# Fitting a nanobody to the helices and loops of B42

The site in question on B42, a bacterial protein, mixes greasy side chains with arginines, asparagines and stretches of loop backbone. A binder has to cover the hydrocarbon without stranding polar groups, which give up their water when an interface closes over them.

Target sequence: MIEAGLDILTLAEVASYLRVTKRTLYRLAQEGTLPAFKLGGTWRFRRDELNQWITENIGKQRIGDP

Starting nanobody: QVKLQQSGGGLVQPGGSLRLSCAASESISRFLAMGWYRQAPGNQRELVATILSFGTTDYADSVKGRFTISRDNAKNTVYLQMNNLEPGDTAVYYCNLARFLSSGGIEDYWGQGTQVTVSS

A model of the two together, with the target as the first chain:
């Protein structure tokens, strides 16, 4: 387990990372849908928390008939 | 929409190797995550390996050091190199691509599955 990466990402960086628009990401952060915090009035994201959230949320559909 | 075509499975002796391929109908660079899962008879599906859009990889403990996930963005293909195969690796393997929905969820796309059988 690698716990040393406390990289803090901007909204623009995370939008690219998640392949989602900045507008959608802003809304999701405000709604609390994914892990985020505010710093100086702008949304910020911890890379480790995002990676964990992604891992917990992928692969949830049933395997079998696509 | 996105179609995933798997290949590379089959029957192999213990200690052998196989490489699974998963070709996507569109650019894999548009996905936040790619992975391989497996399901053996009588067992729940388990995660085998993942690669995230930033290149971070993760593996199940049971396959660490033996399996390697990789990708080729030019060929829109995800691979699983499986070395030193054991009978316990026998399962149907599924590739998975995941992308973010504008609604706030993650949508998964699954390949058709390929059987890997490690004979005793």
């Amino acid at each position: 387990m690698i716990e040393a990466g406390l990289d803090i990402l901007t909204l623009a960086e995370v939008a690219s990372y998640l392949r989602v628009t900045k507008r959608t990401l802003y809304r999701l952060a405000q709604e609390g849908t994914l892990p985020a915090f505010k710093l100086g009035g702008t949304w910020r994201f911890r890379r480790d928390e995002l990676n964990q959230w992604i891992t917990e949320n992928i692969g949830k559909q049933r395997i079998g008939d696509p | 929409q996105v179609k995933l075509q798997q290949s590379g499975g089959g029957l192999v002796q213990p200690g052998g190797s196989l490489r699974l391929s998963c070709a996507a109908s569109e650019s894999i660079s548009r996905f936040l995550a790619m992975g391989w899962y497996r399901q053996a008879p009588g067992n729940q599906r388990e995660l085998v390996a993942t690669i995230l859009s930033f290149g971070t990889t993760d593996y199940a403990d049971s396959v660490k050091g033996r399996f390697t996930i990789s990708r080729d963005n030019a060929k829109n293909t995800v691979y699983l190199q499986m070395n030193n195969l054991e009978p316990g690796d026998t399962a149907v393997y599924y590739c998975n691509l995941a992308r973010f929905l504008s609604s706030g969820g993650i949508e998964d796309y699954w390949g058709q599955g390929t059987q890997v059988t490690v004979s005793s």

Numbering runs sequentially along each chain, with no antibody scheme. Every structure here, and every verdict on whether binding rises, falls or holds, is computed rather than measured. Each round modifies the current lead and is compared with it.

## Round 1: L52G

The predicted binding call for L52G is a loss. The binder's L52, in CDR2, rests against target N51. Glycine removes that side chain and loosens the backbone, either of which could matter, but the variant yields no reliable structure to check.

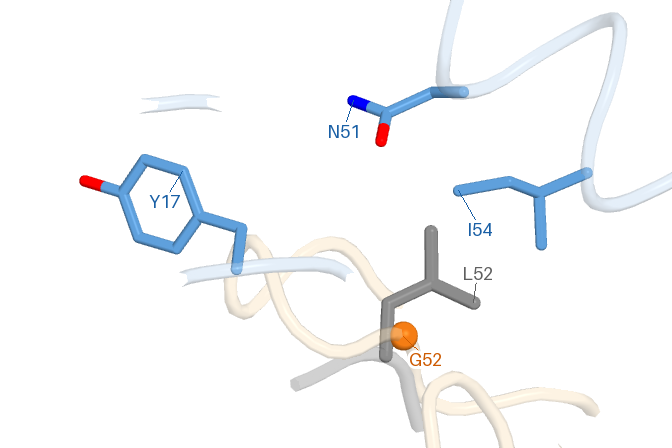
L52G near target Y17, N51 and I54, with the old side chain gray, the new one orange and target residues blue. Each close-up shows one of several predicted models, with close polar atoms joined by dashes; some don't hold up in repeat predictions, and the text doesn't count them.

## Round 2: F54D

In the F54D variant, predicted recognition of the target is better. Phenylalanine at this CDR2 position lies against target Y17. Aspartate keeps that contact and adds a salt bridge to target R47 and a hydrogen bond to N51, apparently satisfying polar neighbors that the ring could not. F54D joins the lead.

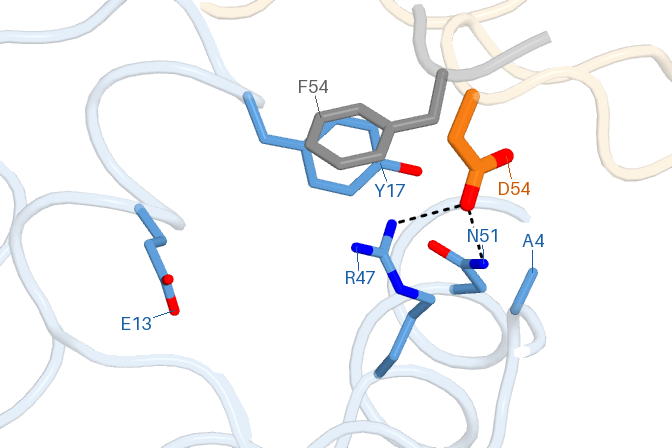
F54D with target Y17, R47 and N51.

## Round 3: L32I

Binding-wise, the L32I variant is predicted to be improved. In CDR1, leucine touches target I54, while isoleucine reaches both I54 and L18. Branching closer to the backbone seems to fit this hydrophobic patch better. L32I is carried forward.

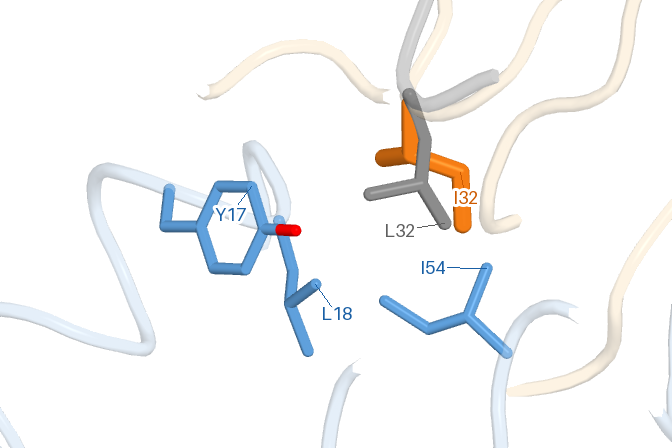
L32I with target Y17, L18 and I54.

## Round 4: F100Y

For F100Y, the computed call is worse. The binder's F100, in CDR3, sits among target L18, V20 and W53. Tyrosine keeps these and adds L28, but its hydroxyl may be unwelcome in such oily surroundings. The backbone of binder S102 also loses a hydrogen bond to target T24.

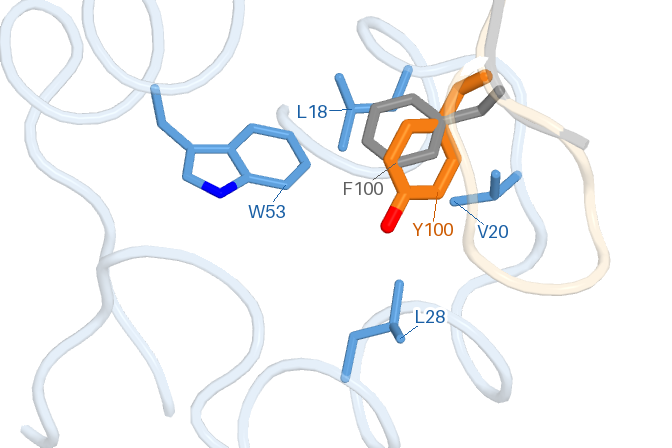
F100Y with target L18, V20, L28 and W53.

## Round 5: I106N

The modelled binding call for I106N is a loss. This CDR3 isoleucine lies against target W53 and N57; asparagine leaves both for R62. Binder D108 also loses its hydrogen bond to the target's G59 backbone. New hydrogen bonds form elsewhere, but apparently cannot repay the lost hydrophobic contact.

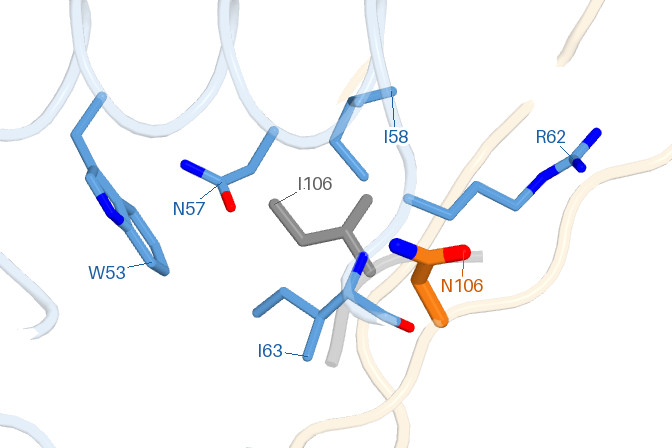
I106N with target W53, N57, I58 and R62.

## Round 6: D54Q

In the D54Q variant, predicted recognition stays about intact. Glutamine still touches target Y17 and hydrogen-bonds to R47, though the salt bridge and the bond to N51 are gone. A neutral polar partner may be enough here, although contacts shift elsewhere too. The lead keeps aspartate.

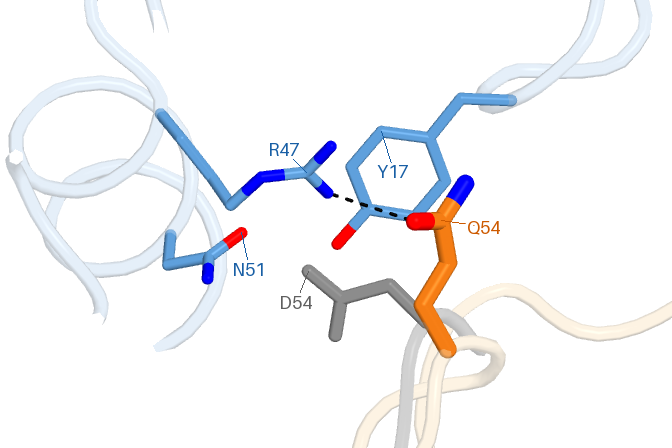
D54Q with target Y17, R47 and N51.

## Round 7: S102R

Binding-wise, S102R is expected to be essentially unchanged. This CDR3 residue hydrogen-bonds to target T24 through its backbone, which arginine does just as serine did. That probably explains the indifference to a much larger side chain. Serine stays.

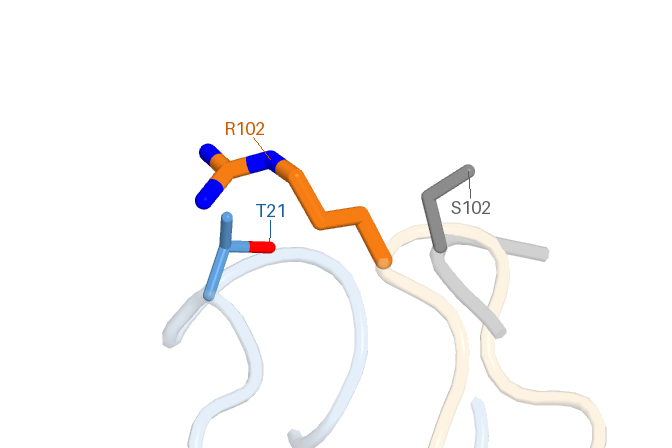
S102R beside target T21.

## Round 8: S53A and F100L

For S53A with F100L, the predicted call is better. In CDR2, alanine keeps serine's contact with target Y17. In CDR3, leucine holds target L18 and V20 but gives up W53, and the backbone of binder S102 switches from target T24 to R27. The contacts do not clearly explain the gain, and neither change can be credited alone. Both enter the lead.

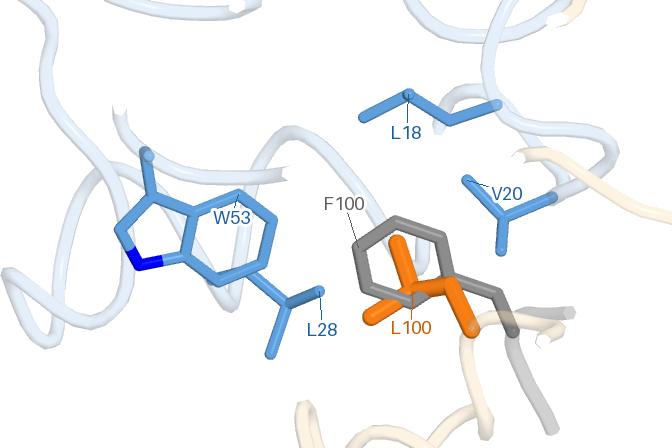
F100L with target L18, V20, L28 and W53.

## Round 9: I32N

The predicted binding call for I32N is a large loss. Asparagine hydrogen-bonds to the backbone of target L18 but abandons isoleucine's packing against L18 and I54. Binder I106 also slips off target W53. A polar bond looks like a poor trade for covering this patch.

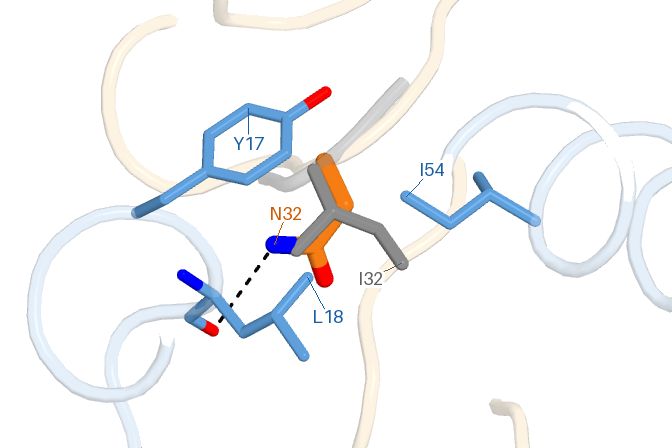
I32N with target Y17, L18 and I54.

## Round 10: D108N

In the D108N variant, computed recognition is about the same. The CDR3 aspartate hydrogen-bonds to the backbone of target G59 and K60 and touches Q61. Asparagine keeps the G59 bond and leans on I58, suggesting that the charge is dispensable. The lead retains D108.

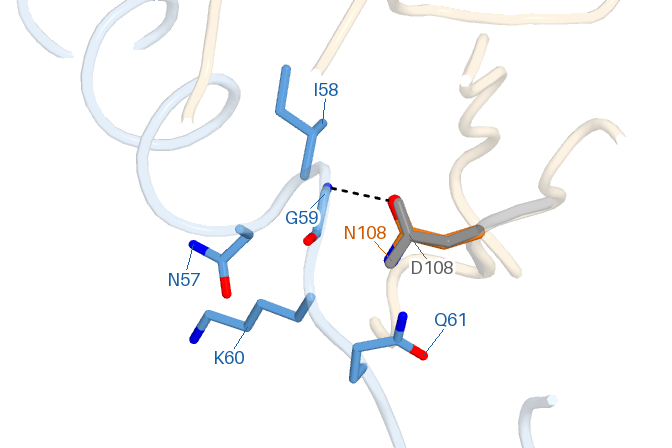
D108N with target I58, G59, K60 and Q61.

## Round 11: S29R and A33V

Binding-wise, the variant with S29R and A33V is predicted to be impaired. Both changes are in CDR1. Arginine preserves serine's backbone hydrogen bond to target R19, while valine adds target I54 to alanine's contact with I58. Binder D108 loses its bond to target K60. Crowding by valine or repulsion between the arginines could be responsible, but the pair cannot be separated.

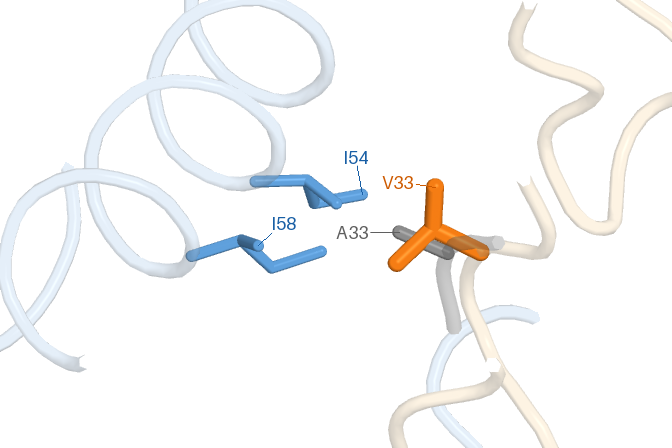
A33V with target I54 and I58.

## Round 12: S29N

For S29N, the predicted call is no real difference. The hydrogen bond to target R19 survives, presumably because it uses the binder's backbone. The lead keeps serine.

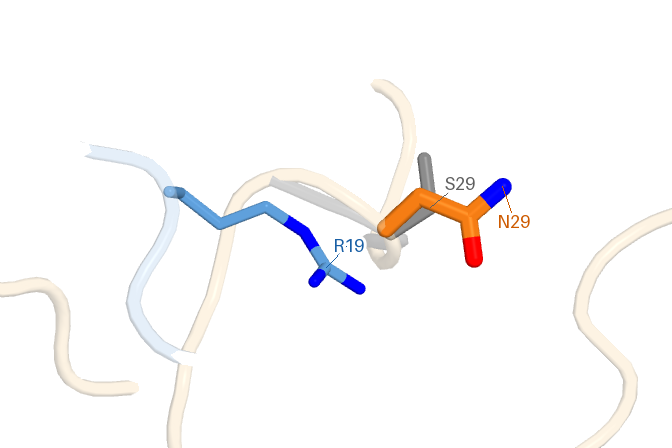
S29N beside target R19.

## Round 13: L52I and S103N

The computed binding call for L52I with S103N is a large loss. Isoleucine touches target N51 as leucine did. In CDR3, serine only grazes target R27 and L28, and asparagine grazes just L28. These small differences do not explain the drop or show which change causes it.

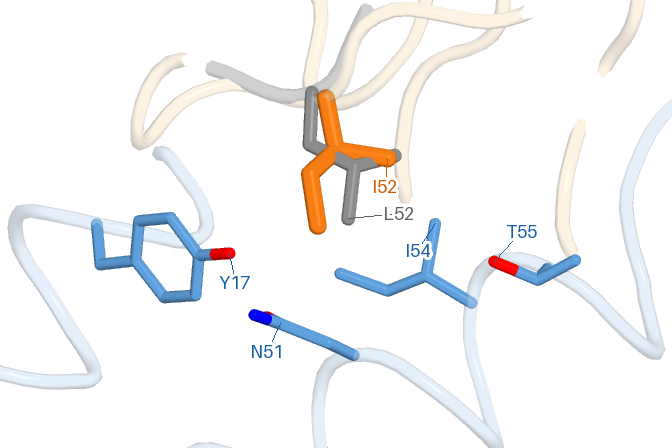
L52I with target Y17, N51, I54 and T55.

## Round 14: I32E

In the I32E variant, predicted recognition is far poorer. No trustworthy pose emerges, so its contacts are unknown. Burying a charge where isoleucine meets target L18 and I54 would be costly, a reading consistent with the asparagine result.

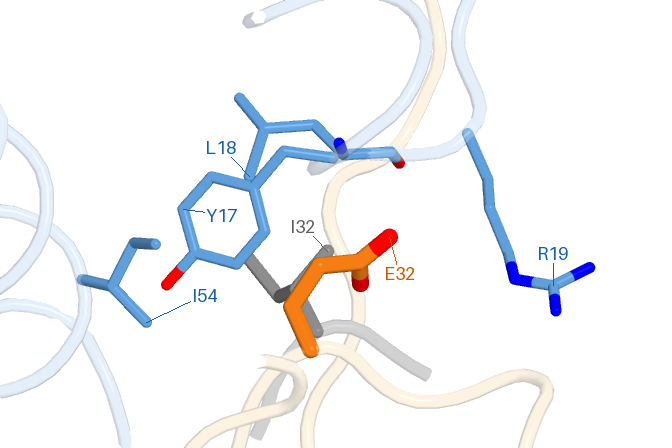
I32E with target Y17, L18, R19 and I54.

## Round 15: S102T

Binding-wise, S102T is modelled as about unchanged. Threonine keeps the backbone hydrogen bond to target R27 and adds a contact with T24, to no evident benefit. Serine remains in the lead.

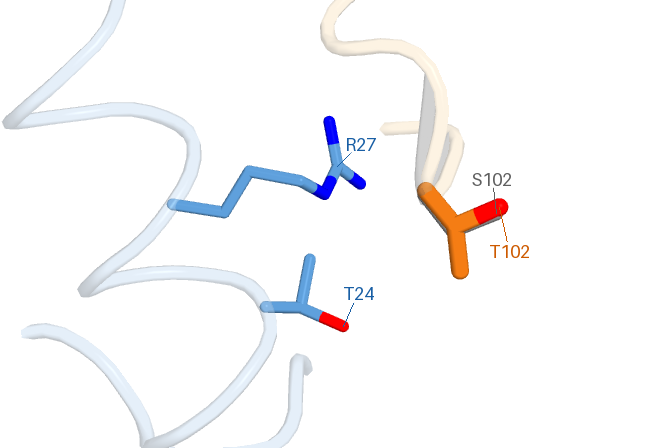
S102T with target T24 and R27.

## Round 16: A33K and D108H

For A33K with D108H, the predicted call is far worse. Lysine extends alanine's contact with target I58 to I54, bringing a charge toward hydrophobic residues. Histidine touches I58 but loses aspartate's hydrogen bonds to the target's G59 and K60 backbone. Binder I106 and W110 also lose contacts. Either change, or both, could be to blame.

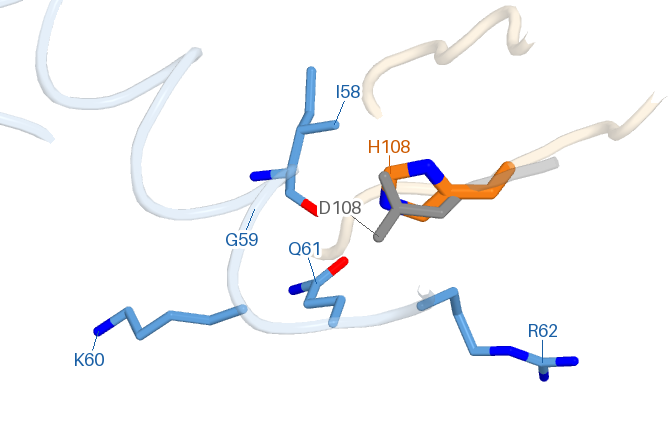
D108H with target I58, G59, K60 and Q61.

## What B42 wants from a binder

The best design is the round 8 lead, carrying L32I, S53A, F54D and F100L. It is predicted to bind far better than the starting nanobody, and its interface is modelled with confidence.

Final sequence: QVKLQQSGGGLVQPGGSLRLSCAASESISRFIAMGWYRQAPGNQRELVATILADGTTDYADSVKGRFTISRDNAKNTVYLQMNNLEPGDTAVYYCNLARLLSSGGIEDYWGQGTQVTVSS

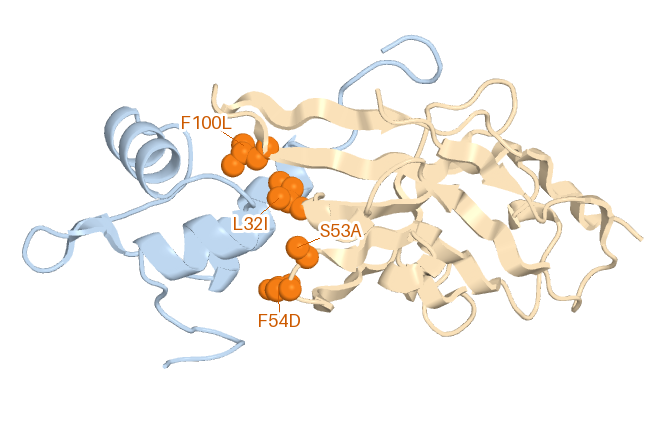
The final complex, with the target pale blue, the binder pale orange and side chains that differ from the start as orange spheres.

The predictions favor a hydrophobic center: binder I32 against target L18 and I54, binder L100 against L18 and V20, and binder I106 against W53, N57 and I58. They disfavor asparagine or glutamate at 32, tyrosine at 100 and asparagine at 106. Leucine at 100 is supported only together with alanine at 53.

Around that center, they favor a polar side chain at binder 54, aspartate or glutamine, facing target R47. Aspartate or asparagine at binder 108 can bond to the target's G59 backbone, and framework residues Y37, R45, Y94 and W110 meet the same target loop.

Binder positions 29 and 102 bond through their backbones and tolerate the single changes tried. Keeping the binder's L52, A33 and S103 is the cautious choice: glycine at 52 is predicted to weaken binding, while the other evidence at these positions comes only from paired changes.